# A nanobody against an AsnC family regulator, mutation by mutation

The target was an AsnC family transcriptional regulator from Paracoccaceae, represented by a sequence that may cover only one domain.

Target sequence: MALVFVQIRCTPGRTYEVADAIWDREVVSELYSTSGEYDLIAKVYIPEGEDVGHYLSSRLFDIDGIQRTLTTMTFKAF

Starting nanobody (VHH): QVQLVESGGGLVQAGGSLRLSCAASGFSESNSVFYWYRQAPGKEREWVAAIDNDGGSTRYADSVKGRFTISRDNAKNTVYLQMNSLKPEDTAVYYCNVWVQLSLFDWEGYWGQGTQVTVSA

Predicted starting complex, target first:
Amino acid sequence: MALVFVQIRCTPGRTYEVADAIWDREVVSELYSTSGEYDLIAKVYIPEGEDVGHYLSSRLFDIDGIQRTLTTMTFKAF
Amino acid sequence: QVQLVESGGGLVQAGGSLRLSCAASGFSESNSVFYWYRQAPGKEREWVAAIDNDGGSTRYADSVKGRFTISRDNAKNTVYLQMNSLKPEDTAVYYCNVWVQLSLFDWEGYWGQGTQVTVSA
């Protein structure tokens, strides 16, 4: 399993609606609202053998209200 | 700038067929994933179908499975929605949506203006 963090920008005024939809997909282990250019950050475990881009796009991009994502790969947990 | 232009909408009787097109421009050979959404009057926009970058993986909302087919022509940068066995509840504005990889881990979604589909009883 690989761990990534996904920052998510939402349509203004729809952040909590989008957060509920993301959570209901059962794809994220943790989900937080954030300040700054993005509105949410998600902690996502990627199954071994999966392409990170395909795994996320197939599970997130069909949720209305998501405008942009930025994925941060991780390498080592301390 | 990314642009999406939908076409092919119109008025059709129940049981009929339409083929929607979405011509995309303004991005190079980046990875892209296309979606069709629809919005009926007074309702929230809902997802209908998806096709990945290579055209090998498609997904459909349960309400359209077996009736609608999404496909893409990467040479023309165009996505299609073949709609068969149309029902009055398929009446909506249909929107093309593309997610484009701006960089290795940065994706952004873009929308077309929509095309009206009206299915009469």

The site on the target combined a strand running from Q67 to T71, a loop bearing F61, D62 and D64, and a helix bearing H54, S57 and S58. In the starting design, the binder's CDR3 paired with the strand through backbone hydrogen bonds, while its D106 and E108 met target arginines. Binder residues Y35, Y37, R45, W47 and R59 gathered around the loop. Numbering is sequential along each chain and follows no antibody scheme.

All structures and effects on binding were computed rather than measured, each verdict resting on an assessment of the predicted interface. Every design was made from the best design so far and compared with it.

## W99->M

For binding to the target, W99->M was predicted to be about neutral. The CDR3 tryptophan had rested against target F61 and the stretch from I66 to T69, and had donated a hydrogen bond to the F61 backbone. Methionine kept only the packing against F61, and binder Y37 also lost its bond to that backbone. A flexible hydrophobic side chain may have been enough here, although the lost contacts would have suggested a penalty. The starting design was retained.

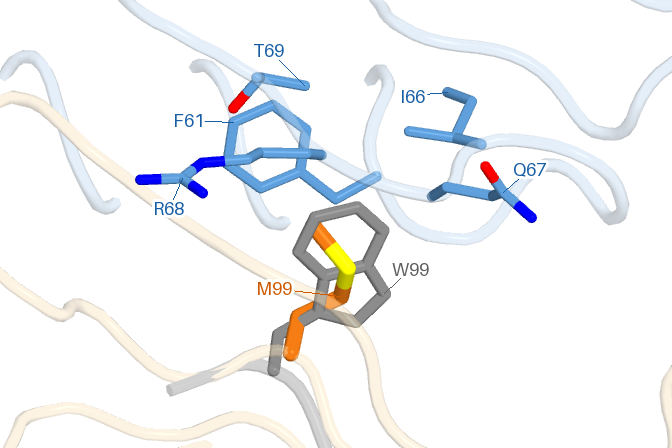
W99->M beside target F61 and I66 to T69, with the old side chain in gray, the new one in orange and target residues in blue. Throughout, dashed lines are the polar contacts of just the one model drawn; the text goes by what most predictions agree on, which may be fewer bonds.

## V33->I/F105->G

V33->I/F105->G was predicted to render the binder far more potent at binding the target. In CDR1, valine had made no lasting contact, whereas the longer isoleucine reached target F61. In CDR3, glycine gave up the phenylalanine's packing against target T71 and M73 but preserved the backbone hydrogen bond with T71.

Better burial of F61, easier strand pairing without a bulky ring, or both could have accounted for the gain, since neither mutation was examined alone. Both were carried forward.

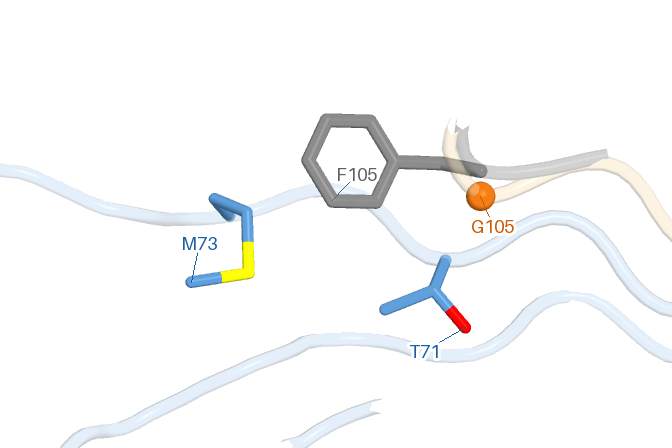
F105->G beside target T71 and M73.

## W107->Y

With W107->Y, the binder's modelled hold on the target was looser. Either residue lay against target F61 and paired its backbone with T69, so the pattern of contacts did not explain the loss. The broader indole may have covered the hydrophobic surface more fully than a phenol could. Tryptophan stayed.

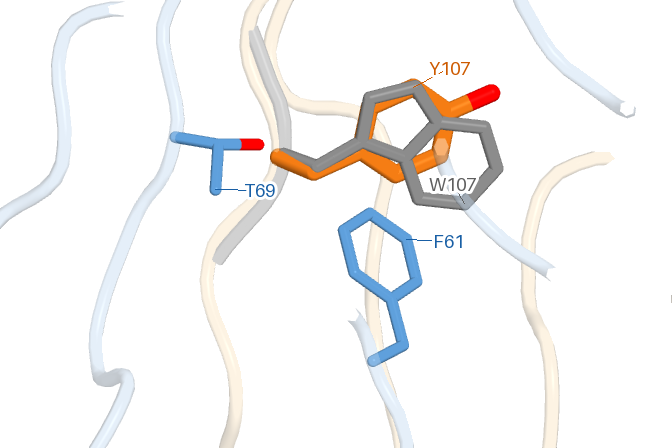
W107->Y beside target F61 and T69.

## G55->D/D106->E

Once G55->D/D106->E was made, recognition of the target was expected to deteriorate sharply. Position 55 in CDR2 had no regular partner on the target before or after. Glutamate at 106 maintained the aspartate's salt bridge to target R68 and its packing against L70, and added a hydrogen bond to target Y38.

Nothing in these contacts accounted for so large a decline. Replacing a glycine can strain a turn, and lengthening an acid can disturb its fit, but this design alone could not separate the two possibilities. Neither mutation was kept.

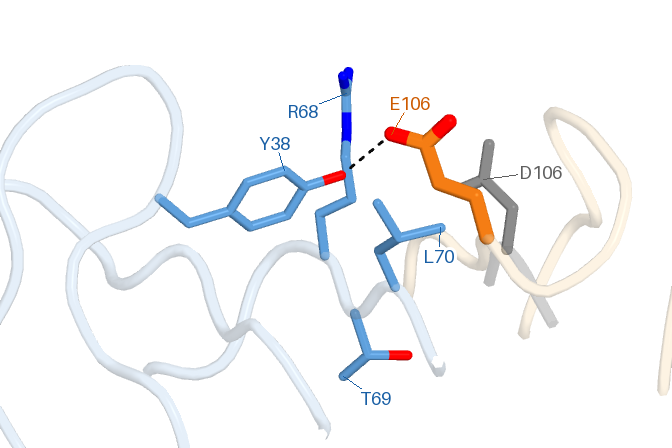
D106->E, from the double mutant, beside target Y38, R68, T69 and L70.

## S103->G

S103->G was computed to be roughly neutral for binding. Neither serine nor glycine at this CDR3 position engaged the target consistently, which suggested that the hydroxyl was dispensable and that extra backbone freedom offered little. The best design so far was unchanged.

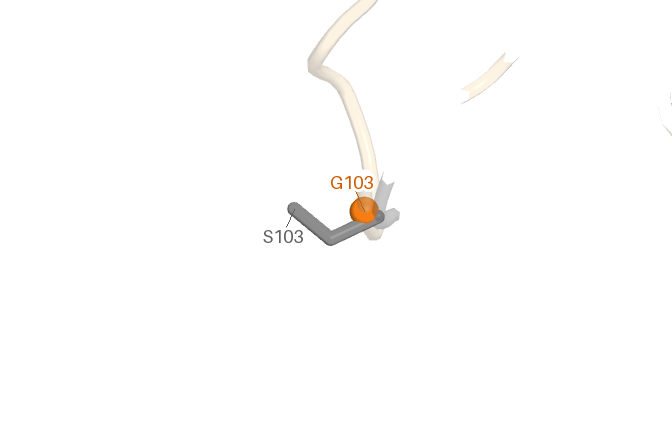
S103->G, with no target residue near enough to be drawn.

## D106->E

On its own, D106->E was predicted to make the binder less potent at binding the target. Glutamate again preserved the contacts with target R68 and L70 and gained the hydrogen bond to Y38. The shorter aspartate may already have placed its charge well, so that another methylene only added flexibility to be restrained on binding.

The loss was smaller than with G55->D/D106->E, implying that G55->D had added a cost of its own in that pair. Aspartate was retained.

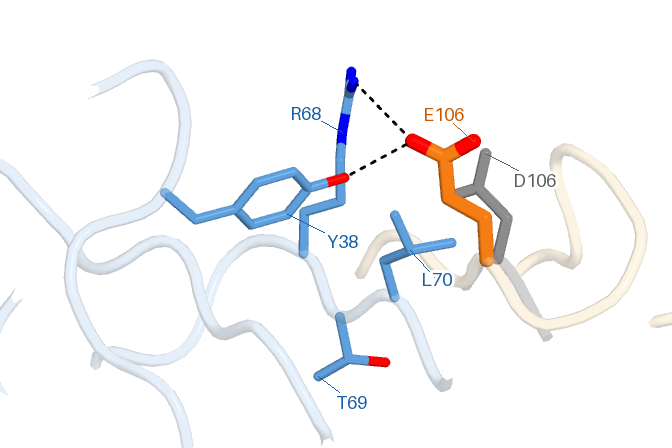
The single mutation D106->E beside target Y38, R68, T69 and L70.

## G105->P

After G105->P, the predicted hold on the target was far looser. Glycine had shared a backbone hydrogen bond with target T71, but the proline variant could not be placed reliably on the target, leaving its contacts unknown. Proline lacks an amide hydrogen and restricts the backbone, and either property could have disrupted strand pairing. The mutation was dropped.

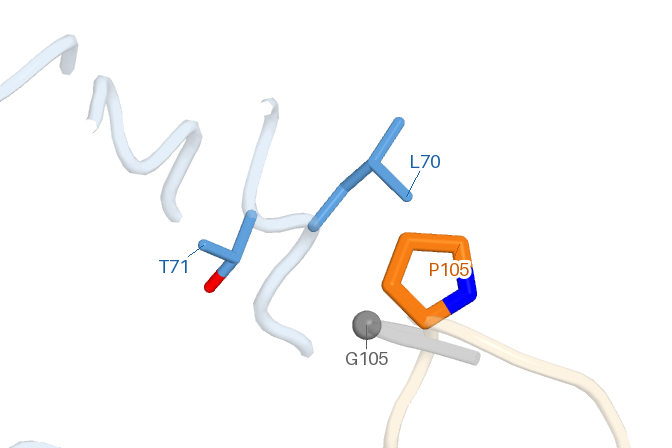
G105->P laid onto the earlier design's pose, beside target L70 and T71.

## E29->F

With E29->F in place, recognition of the target was expected to improve. Neither residue at this CDR1 position made a persistent contact with the target. Elsewhere, binder D52 gained a hydrogen bond to target H54, and binder W99 stopped resting against target T69.

The benefit therefore appeared to be indirect. Exchanging a charge for an aromatic ring might have altered how CDR1 and its neighbours settled, but the contacts established no mechanism. This became the best design so far, carrying F29 with I33 and G105.

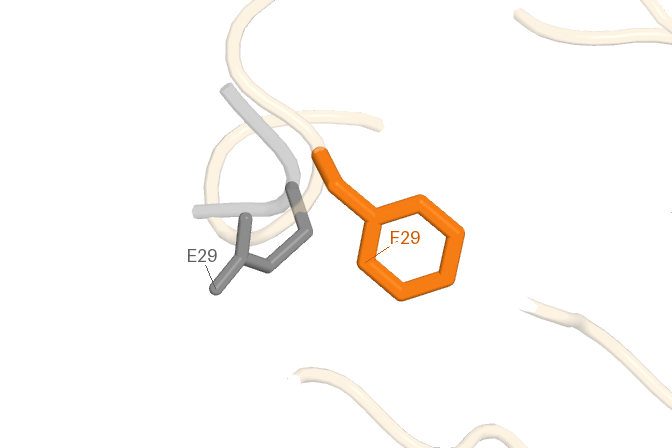
E29->F, with no target residue close enough to appear.

## G105->T/G109->Y

For binding to the target, G105->T/G109->Y was predicted to be strongly detrimental. The binder adopted a different pose, in which the backbone partner of position 105 moved from target T71 to M73, and that of position 109 from Q67 to T69. The threonine lay against target F75, and the tyrosine against S57 and F61.

The pairing had thus slipped by two residues along the target strand. One or both larger side chains may have fitted poorly in the original register, although neither could be singled out. Both mutations were discarded.

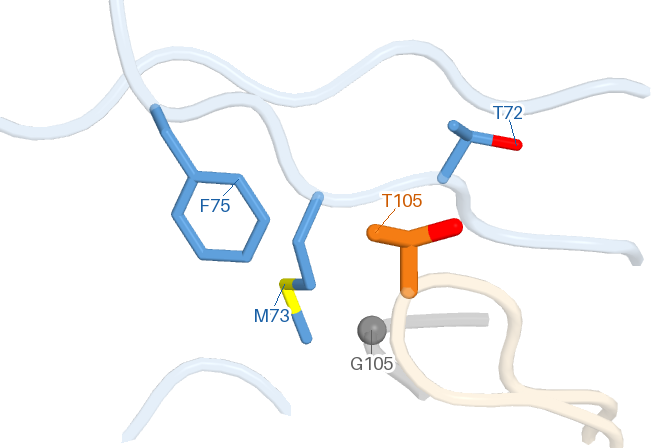
G105->T beside target T72, M73 and F75, with the old binder laid onto the new pose.

## G109->S

G109->S was computed to render the binder more potent at binding the target. Serine preserved the backbone hydrogen bond with target Q67 and added packing against the same residue, while binder W99 regained its contact with target T69. A small side chain plausibly filled spare room and steadied the backbone without disturbing the pairing. S109 joined the best design so far.

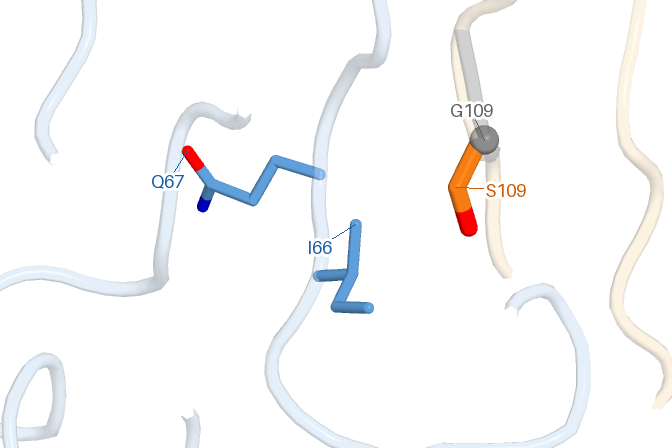
G109->S beside target I66 and Q67.

## I33->E/Y35->W

The change I33->E/Y35->W left the modelled hold on the target much looser. Isoleucine had leaned on target F61, whereas glutamate only grazed S57. Tryptophan at 35 met target F61 and D62 as tyrosine had, but binder Y37 lost its packing against target D64, and binder D52 its bond to H54.

Placing a carboxylate near an aromatic ring and an acidic loop was probably unfavorable, and the larger indole may also have displaced its neighbours. The two effects were not separated, and neither mutation went forward.

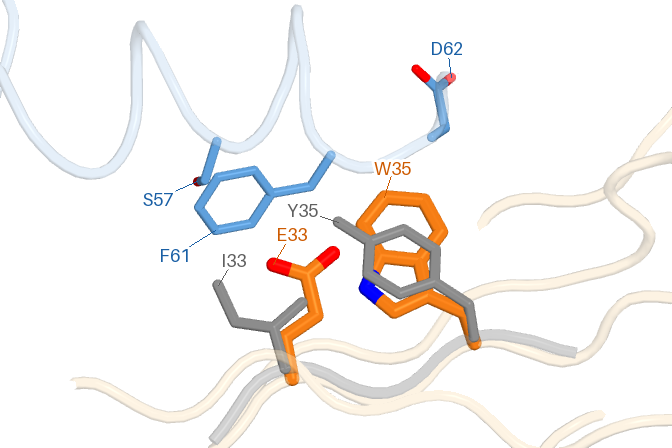
I33->E/Y35->W beside target S57, F61 and D62.

## D52->E

Following D52->E, recognition of the target was expected to continue essentially unaltered. The CDR2 aspartate had formed a hydrogen bond with target H54, while the longer glutamate simply lay against that histidine. One modest contact apparently substituted for another, suggesting that the bond itself was not critical. D52 remained.

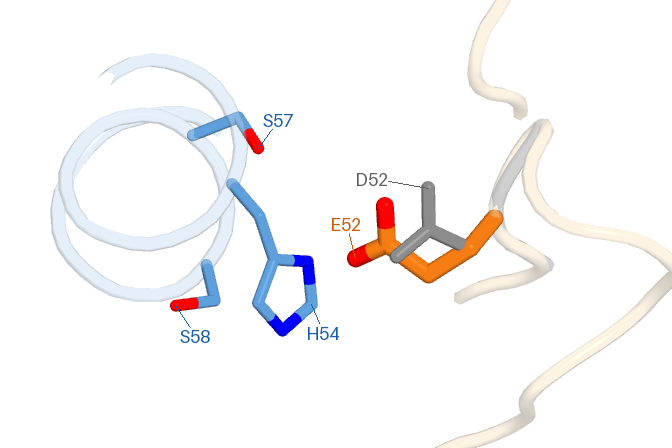
D52->E beside target H54, S57 and S58.

## S109->L

S109->L was predicted to be detrimental to binding. Leucine retained both the backbone bond and the packing with target Q67, but binder R45 now lay close to target R14, bringing two positive charges together. That repulsion, or the bulk of a branched hydrophobic group beside a polar glutamine, might have explained why leucine fared worse than the compact serine. Serine was kept.

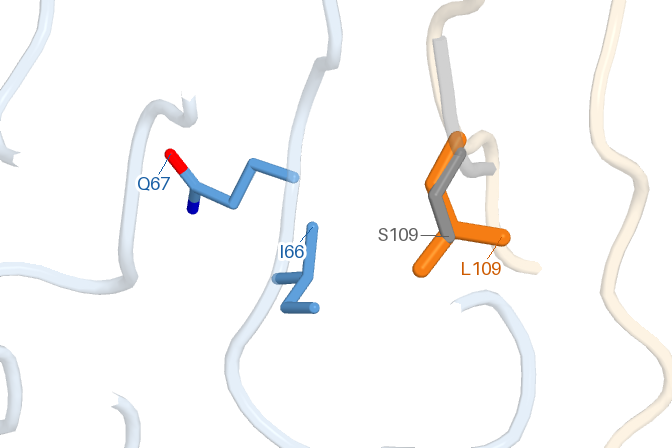
S109->L beside target I66 and Q67.

## Y35->F

Y35->F was computed to leave the binder about equally potent at binding the target. Both rings sat against target F61 and D62. The hydrogen bond that Y35 had made to the target's S57 backbone in the starting design was already absent, so the ring seemed to matter more than its hydroxyl. The mutation was not adopted.

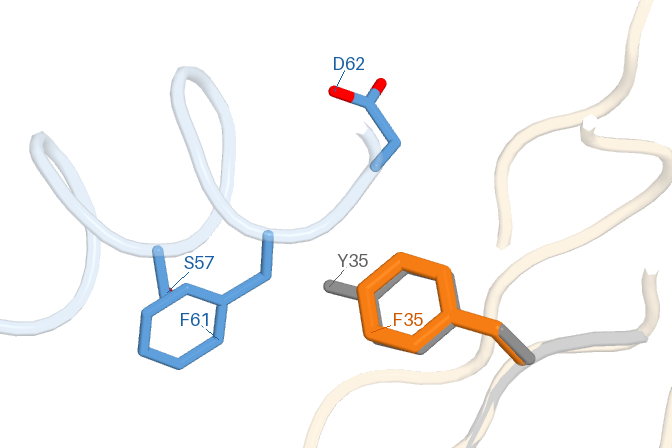
Y35->F beside target S57, F61 and D62.

## L102->K

With L102->K, the predicted hold on the target was neither appreciably tighter nor looser. Leucine and lysine each only brushed target R68, although binder E108 gained a salt bridge to that arginine in the variant. Position 102 was probably too peripheral for its charge to matter much, and the added bridge brought no evident net benefit. Leucine stayed.

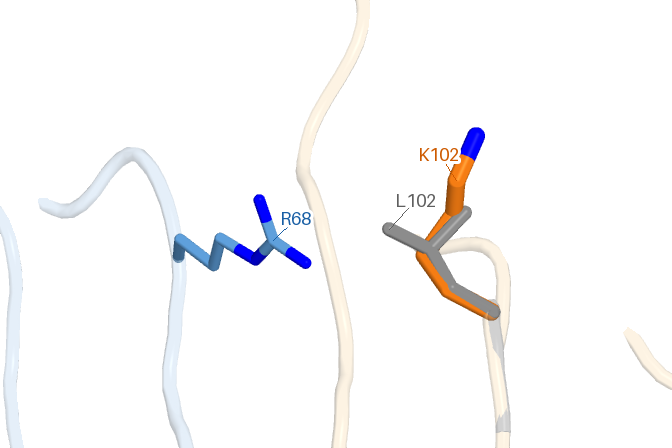
L102->K beside target R68.

## S32->Q/L104->P

Once S32->Q/L104->P was introduced, recognition of the target was expected to deteriorate. Neither position held a stable contact with the target before or after, so direct interactions offered no explanation. Proline might have constrained CDR3 next to the pairing residue G105, or glutamine might have unsettled CDR1 next to I33. The pair was set aside.

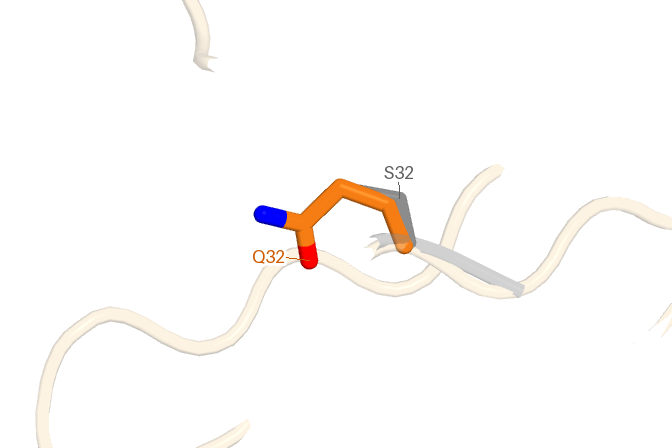
S32->Q, with no target residue within drawing distance.

## The final design

The best design overall carried E29->F/V33->I/F105->G/G109->S. It was predicted to bind far better than the starting nanobody, and its interface was modelled with confidence.

Final sequence: QVQLVESGGGLVQAGGSLRLSCAASGFSFSNSIFYWYRQAPGKEREWVAAIDNDGGSTRYADSVKGRFTISRDNAKNTVYLQMNSLKPEDTAVYYCNVWVQLSLGDWESYWGQGTQVTVSA

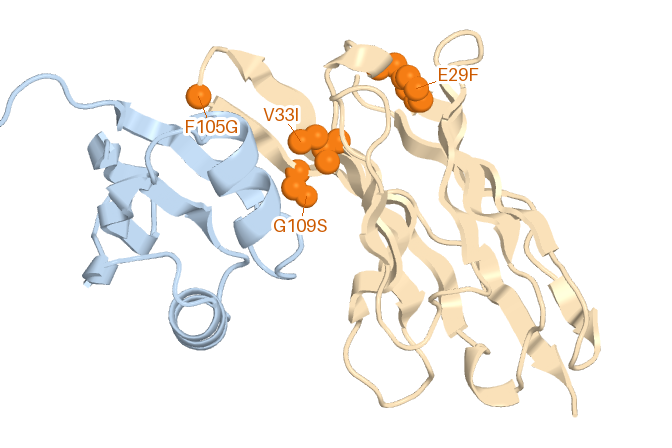
The whole final complex, with the target in pale blue, the binder in pale orange and the side chains that differ from the start as orange spheres.

## What the target wanted from a binder

The predictions favored a CDR3 whose positions 105, 107 and 109 paired backbone to backbone with target T71, T69 and Q67. Glycine at 105, tryptophan at 107 and a small serine at 109 were the best combination examined. Between them, binder D106 and E108 met target R68 and R9, with the shorter acid preferred at 106.

The other centre of the interface was target F61, surrounded by binder I33, Y35, W99 and W107. The predictions favored hydrophobic or aromatic side chains here, and tolerated phenylalanine at 35 and methionine at 99. Nearby, binder R59 and R45 complemented target D62 and D64, and Y37 and W47 contacted the same loop, although none of these binder residues was varied. Away from the contact surface, phenylalanine was preferred to glutamate at 29.

The predictions argued against proline at 105, glutamate at 106, tyrosine at 107 and leucine at 109. They also disfavored the pairs I33->E/Y35->W, G55->D/D106->E, G105->T/G109->Y and S32->Q/L104->P. Added contacts were an unreliable guide by themselves, and the designs with the best predicted binding kept the strand in register and F61 well covered.